The target is the bacterial cell envelope biogenesis protein LolA.

Target sequence: MTIRIFTIFLLLLFTATYGYSQDSQISEKTRTDLNAVLSRLEKNMSGIKTIKTDFIQEKELAVFKQKIVLKGSVYIEKPSRLAWHVYSPVKYVMIMSEDTISQWDEDTGRVQKISLSKNPAFEAVIGQMSIWFSGSYSSLLKDYEISLLREKPASLKFTPKPATLAGNVIKSVTVDFRKDEQYINRIFIEEKGGDTTSLLFVNTRLNIPLEASAWKAGPSKE

Starting binder sequence: KIEEMIKKLGIKNPDAQTAYAKSHLEFLELMLAASGDPNNPAVLAYIQDIKDFLEKMKKEKEAKQ

Predicted starting complex, target first:
């Protein structure tokens, strides 16, 4: 089986499913504390319209004892635009909008565009990625078991349910929130093969104007 | 091209390099097939570069066995 080891967004793209339509049962015993935390997070994050943040991503390939470190910036303009810029050690840009994904990498030097309306698998993936950054985490209860690791600031552990495509690849996703709970501080992904991904957000700015270059698929600026 | 990227990423183990190249090829082929320009010559050239690298790594592994 081929191992997929690119960026966190690309990993999510590989693991997103045509979900089998499954009857997703949340126990009547769903914890009141969890529901209160999810509601608080959604409320706190709903007032955030734009985000600019730097990131450090570390992927550890357990079998090979190799670590890959990527650095870049993420730009989010709710409800529908996300730009992912990697600038070290390789250069790559991905821009997601309501109706397209555009990508550029330094090796091809070309912009590729994917129409979401013509590619339902990509449309489903983009919808899930939007949820992870929007704070609408209660909508993930259909496909994930959610555990509360720390109440304030929130730390949530998402375990894919067995009948999902994500459950074949991902063991867990842990999301640690900032003290103000208006954005994510860290994402930690554990894969079933033992590989891990840590995504740390630094220098996060909220509700600021975003530069026009954020939305250009092409060479990244440092 | 792929060899230069692998060096920039710091992947030194030959089996890890092969695994990365296979994964990257699979991603590029998926993205190209979903694009509006499936015959883009720059992307096809890079795909071929990765395929050539994988063949080289296969031959090197067989020679050691």
């Amino acid at each position: 089986m081929t191992i997929r080891i690119f960026t966190i967004f690309l990993l999510l793209l590989f693991t997103a499913t045509y979900g089998y339509s499954q009857d997703s049962q949340i126990s009547e015993k769903t914890r009141t504390d969890l529901n209160a935390v999810l509601s608080r997070l959604e409320k706190n994050m709903s007032g955030i319209k734009t985000i600019k943040t730097d990131f450090i991503q570390e992927k550890e390939l357990a079998v090979f004892k190799q670590k890959i470190v990527l650095k870049g910036s993420v730009y989010i303009e709710k409800p529908s635009r996300l730009a992912w810029h990697v600038y070290s050690p390789v250069k790559y840009v991905m821009i997601m909008s309501e109706d397209t994904i555009s990508q550029w990498d330094e090796d091809t030097g070309r912009v590729q565009k994917i129409s979401l309306s013509k590619n339902p698998a990509f449309e489903a993936v983009i919808g899930q990625m939007s949820i992870w950054f929007s704070g609408s985490y209660s909508s993930l209860l259909k496909d994930y078991e959610i555990s509360l690791l720390r109440e304030k600031p929130a730390s949530l552990k998402f375990t894919p349910k067995p009948a999902t495509l994500a459950g074949n690849v991902i063991k867990s996703v842990t999301v640690d929130f900032r003290k103000d709970e208006q954005y994510i501080n860290r994402i930690f992904i554990e894969e079933k093969g033992g590989d891990t991904t840590s995504l740390l957000f630094v220098n996060t700015r909220l509700n600021i104007p975003l530069e026009a270059s954020a939305w250009k698929a092409g060479p990244s600026k440092e | 091209k792929i060899e230069e990227m692998i060096k920039k990423l710091g992947i030194k183990n030959p089996d890890a390099q092969t695994a990365y190249a296979k994964s990257h090829l699979e991603f590029l082929e998926l993205m190209l097939a979903a694009s509006g320009d499936p015959n883009n010559p720059a992307v096809l050239a890079y795909i071929q570069d990765i395929k050539d690298f994988l063949e080289k790594m296969k031959k090197e592994k067989e020679a050691k066995q």

All structures and shifts in binding described here are computed predictions, untested by experiment.

What does E26L do in the binder's second helix?

Prediction: The variant is predicted to bind worse than the start, which remains the running best. The glutamate rests against the target's T2, whereas the leucine variant cannot be placed reliably. This spot may prefer a polar side chain.

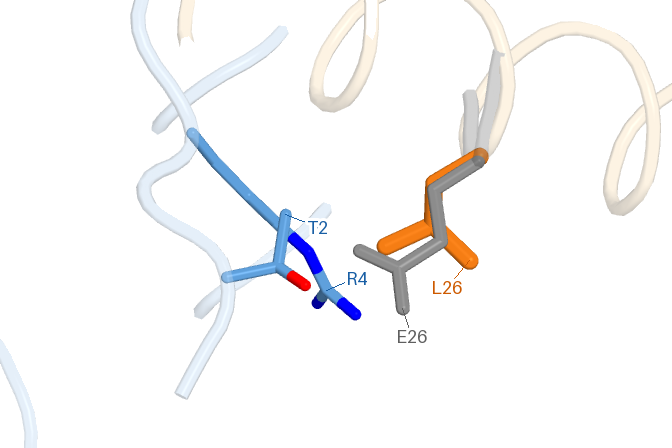
E26L is overlaid on the earlier pose near target T2 and R4, with the old side chain gray, the new one orange and target residues blue. Only one of the repeated predictions is pictured each time, with dashes for its possible hydrogen bonds; the text counts only contacts that most of the models share.

How does N40D, in a binder loop, affect the interaction?

Prediction: Predicted affinity rises, and N40D joins the running best. The asparagine has no stable partner, but the aspartate lies against the target's R110 and forms a salt bridge with it. Adding a complementary charge at nearly the same size probably explains the gain.

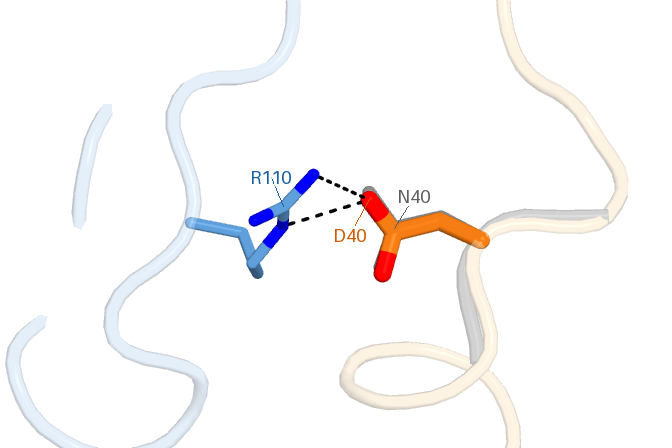
N40D is shown beside target R110.

What follows from A16F in the binder's second helix?

Prediction: Predicted binding is essentially unchanged, so alanine stays. It touches the target's F64, while phenylalanine also reaches L61, Q66 and I68. Binder residues L9 and I11 lose contacts, however, which may cancel the benefit.

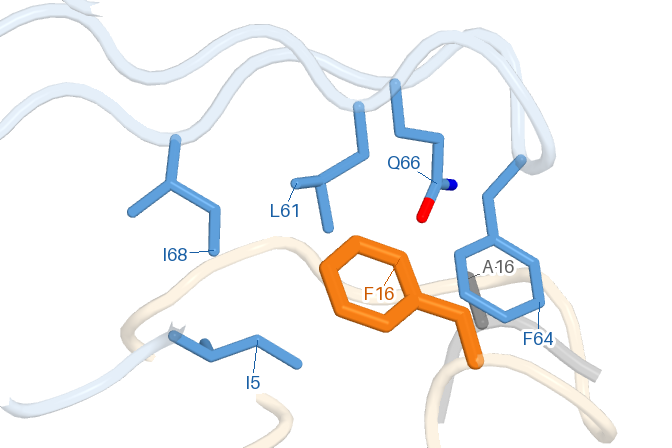
A16F appears among target I5, L61, F64, Q66 and I68.

How does the binder fare with the loop change S35F?

Prediction: It ranks far worse, and the change is dropped. Serine only grazes the target's K113 and I114, and with phenylalanine no dependable binding arrangement emerges. The ring may be too bulky for this stretch of loop.

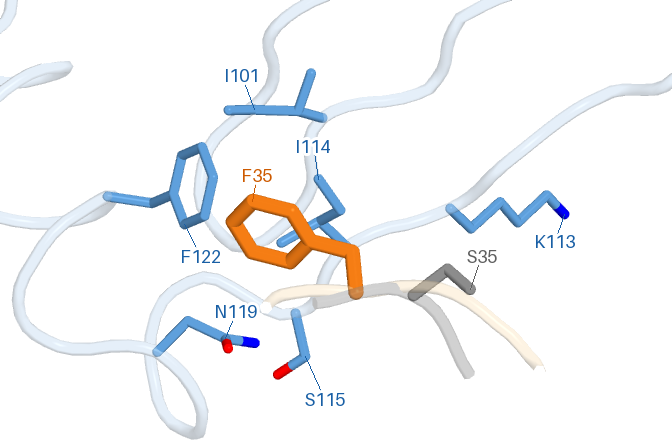
S35F is superimposed on the earlier pose near target K113, I114, N119 and F122.

What is the effect of A34N in the binder's second helix?

Prediction: The modelled interaction holds about steady, and alanine is retained. Asparagine preserves the packing against the target's I114 and F122, and touches N119 in place of a backbone hydrogen bond to it. Binder S23 gains a hydrogen bond to the backbone of target F6, so the differences may balance out.

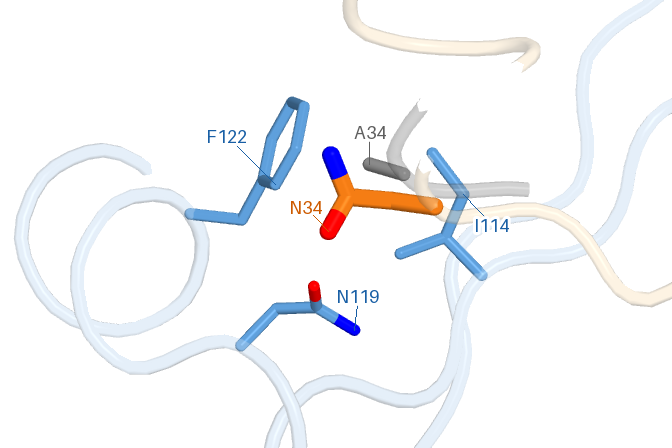
A34N is drawn with target I114, N119 and F122.

Does L9M, in the binder's first helix, alter the ranking?

Prediction: The variant ranks about the same and is not carried forward. Methionine keeps leucine's contacts with the target's I68, P89 and V90 and adds L70. Either hydrophobic side chain seems adequate to cover this nonpolar patch.

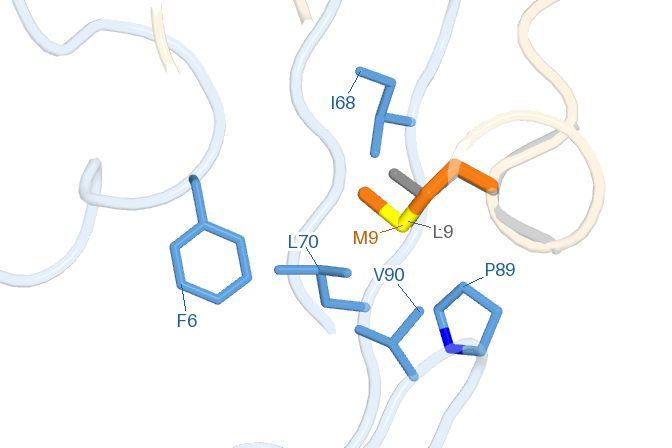
L9M is shown with target I68, L70, P89 and V90.

What happens with A34F in the binder's second helix?

Prediction: Predicted affinity falls, so A34 remains. The ring touches the target's I114, N119 and F122, but the backbone hydrogen bond to N119 disappears, and binder L9 loses contact with target I68. A34N gives up the same bond without penalty, making bulk the likelier cause.

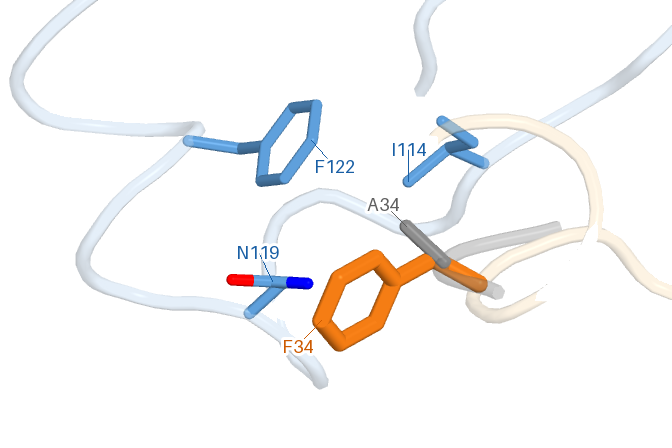
A34F appears beside target I114, N119 and F122.

Where does M5Y, in the binder's first helix, rank?

Prediction: It is predicted to bind far worse and is set aside. Methionine leans on the target's D107, while the tyrosine variant has no trustworthy placement. A rigid aromatic ring may fit poorly beside this acidic loop.

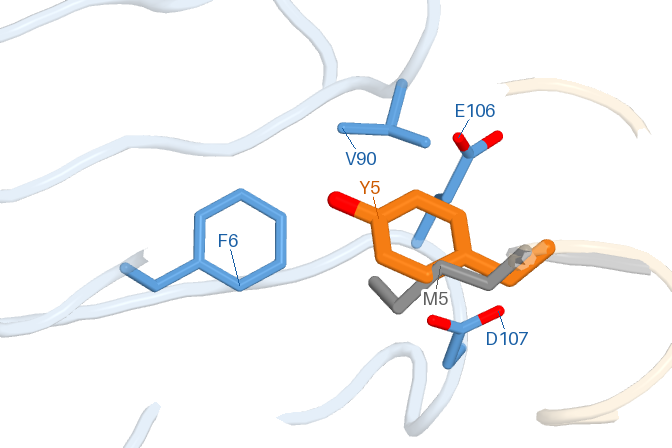
M5Y is laid onto the earlier pose near target V90, E106 and D107.

What does K1R do at the binder's N-terminus?

Prediction: Predicted affinity stays about level, and lysine is kept. Its hydrogen bond to the backbone of target D107 gives way to a glancing contact from arginine. Binder I11, F27 and A34 also lose interactions, so the contacts do not explain the even result.

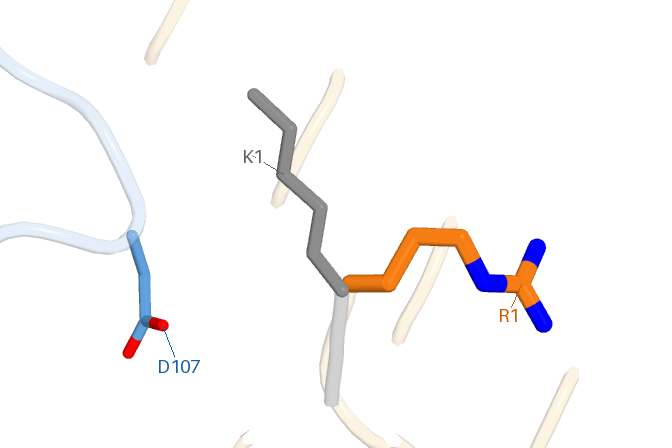
K1R is drawn next to target D107.

How does H24Y, in the binder's second helix, compare with the running best?

Prediction: The modelled interaction gets weaker, so histidine stays. It only brushes the target's R4 and F6, yet the tyrosine variant's position on the target is uncertain. Room for a larger ring may be limited, though the contacts leave the cause open.

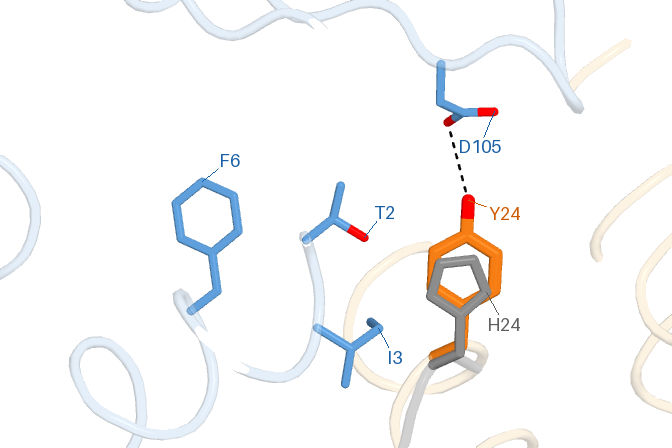
H24Y is overlaid on the earlier pose with target T2, I3, F6 and D105.

What comes of K12Q in the loop after the binder's first helix?

Prediction: There is no clear shift in predicted binding, and the change is not adopted. Both residues hydrogen-bond to the target's Q66 through their backbone, which presumably makes the charge dispensable. Binder I11 loses its contact with Q66 at no evident cost.

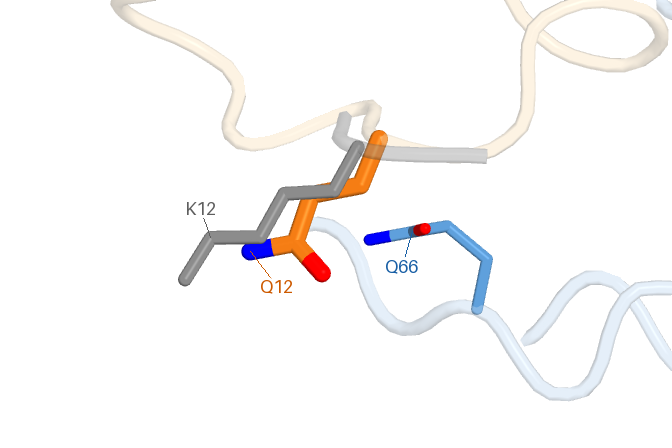
K12Q is shown near target Q66.

And what about K12A at the same binder position?

Prediction: This variant also ranks about the same, leaving K12 in place. The backbone bond to target Q66 survives even with alanine, supporting the idea that the main chain does the work here. Binder A34 loses its hydrogen bond to target N119 without apparent harm.

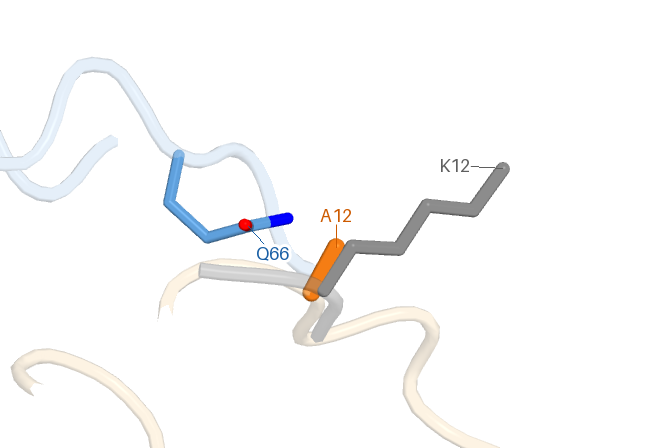
K12A appears with target Q66.

How does the binder respond to the loop change G36D?

Prediction: Predicted binding is greatly improved, and G36D joins N40D in the running best. Aspartate keeps glycine's backbone-to-backbone hydrogen bond with the target's K113 and also packs against that residue. A stiffer loop and a negative charge near the lysine may both help, although no salt bridge is seen.

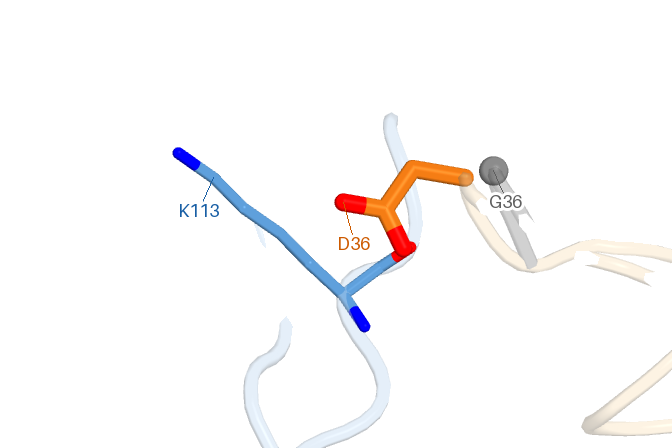
G36D is drawn beside target K113.

What is the result of Y20R in the binder's second helix?

Prediction: Modelled affinity is roughly unchanged, and tyrosine remains. Packing against the target's F6 is exchanged for contact with its M1, and the arginine sits near the like-charged target R4. Binder M5 also loses contact with target D107. Why these apparent drawbacks cost so little is unclear.

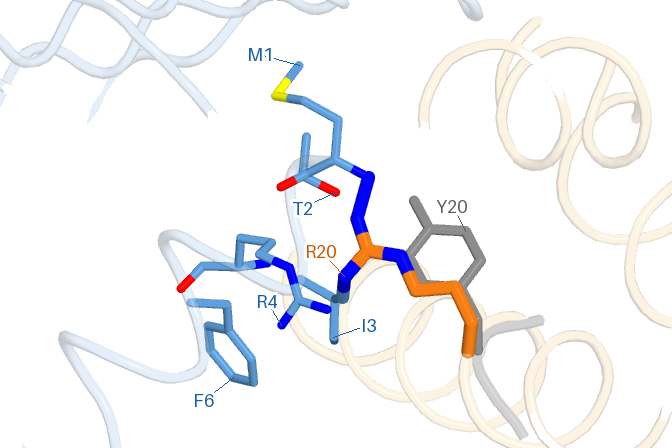
Y20R is shown among target M1, T2, I3, R4 and F6.

What does G10M do in the loop after the binder's first helix?

Prediction: Predicted binding is reduced, so glycine is kept. Its backbone hydrogen-bonds to the target's Q66, whereas methionine hardly reaches that residue. Glycine can adopt backbone angles that other residues resist, and the bond may depend on this freedom.

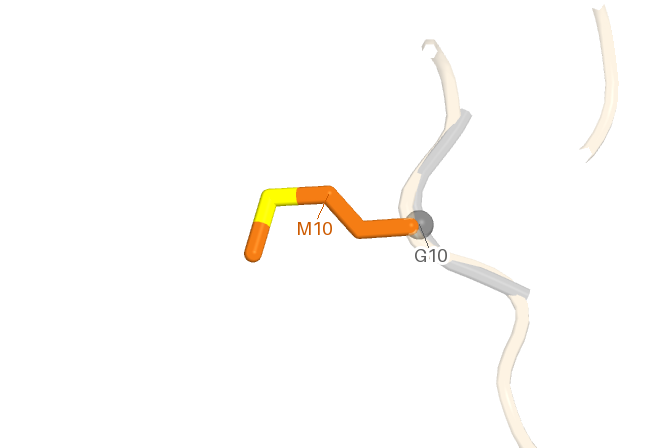
G10M is shown in close-up, with no target residue near enough to draw.

How does D15G, in the binder's second helix, turn out?

Prediction: It ranks about level with the running best, which keeps D15. Aspartate lies against the target's F64, and glycine leaves only a faint contact. A charged side chain on an aromatic ring probably contributes little to begin with.

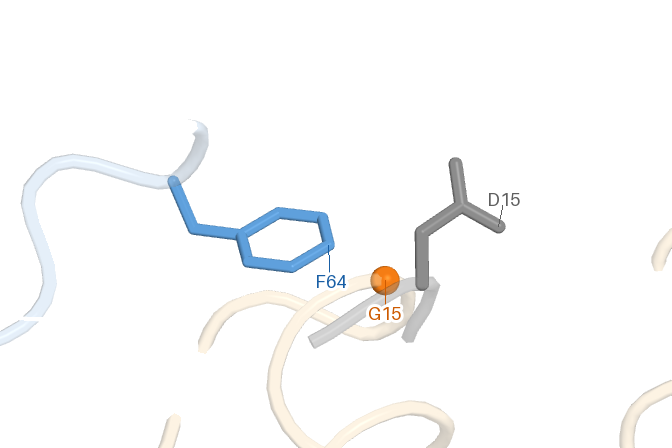
D15G appears next to target F64.

What happens with M5R in the binder's first helix?

Prediction: The modelled interaction gets much stronger, and M5R is carried forward with N40D and G36D. Where methionine simply touches the target's D107, arginine forms salt bridges with D105 and D107 and packs against V90. Given the result with tyrosine, the gain likely comes from positive charge on a flexible chain rather than from size alone.

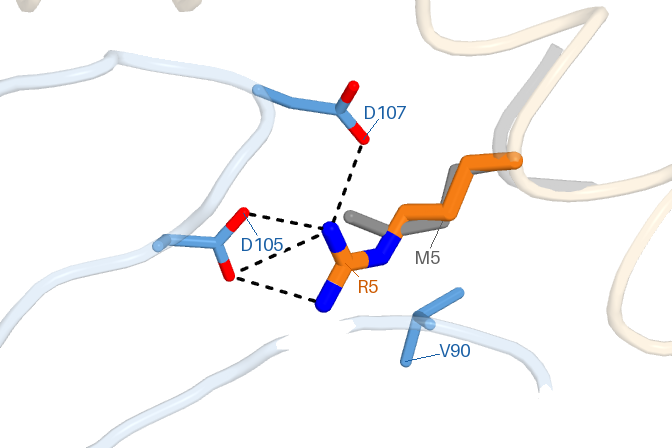
M5R is drawn with target V90, D105 and D107.

What effect does A16Y have in the binder's second helix?

Prediction: Predicted affinity hardly moves, and alanine stays. Tyrosine extends beyond the target's F64 to L61, Q66 and I68. Binder N13 gains contact with F64, and binder E26 forms a salt bridge with target R4. However, binder I11 and K12 lose their interactions with Q66, and binder A19 leaves F64. As with A16F, the ring seems to trade some contacts for others.

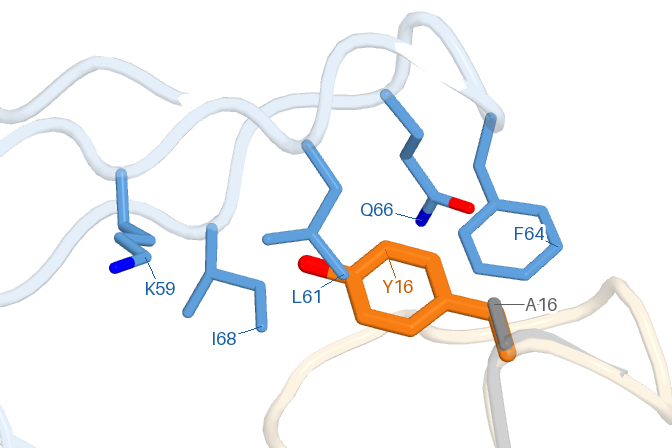
A16Y is shown among target K59, L61, F64, Q66 and I68.

The overall best design combines M5R, G36D and N40D. It is predicted to bind far better than the start, and its interface is modelled with confidence.

Final binder sequence: KIEERIKKLGIKNPDAQTAYAKSHLEFLELMLAASDDPNDPAVLAYIQDIKDFLEKMKKEKEAKQ

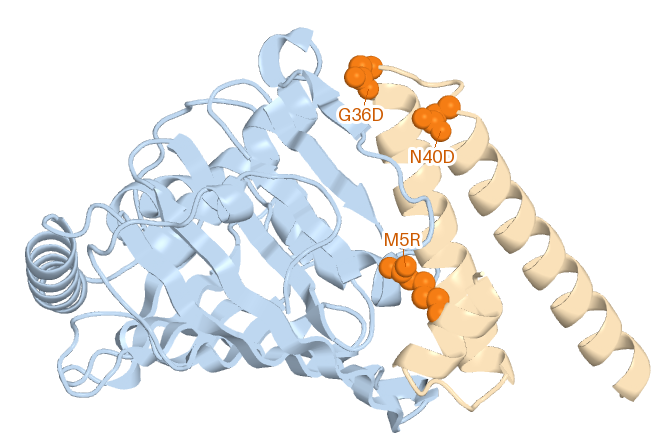
The whole final complex shows the target in pale blue and the binder in pale orange, with side chains that differ from the start as orange spheres.

Against LolA, the predictions favor complementary charges added to existing nonpolar packing. On the binder, that means arginine at position 5 for target D105 and D107, aspartate at 36 against target K113, and aspartate at 40 for target R110. Binder K8 adds a salt bridge to target E106. For packing, leucine or methionine at binder position 9 covers target P89 and V90, while binder L30, M31 and A34 gather around target F122. Alanine suffices at binder position 16, where aromatic rings against target F64 bring no net gain.

The predictions also favor keeping glycine at binder position 10 for its backbone bond to target Q66, while positions 1, 12, 15 and 20 tolerate the replacements tried. They argue against leucine at binder position 26, tyrosine at 24 and phenylalanine at 34, and most strongly against tyrosine at 5 and phenylalanine at 35.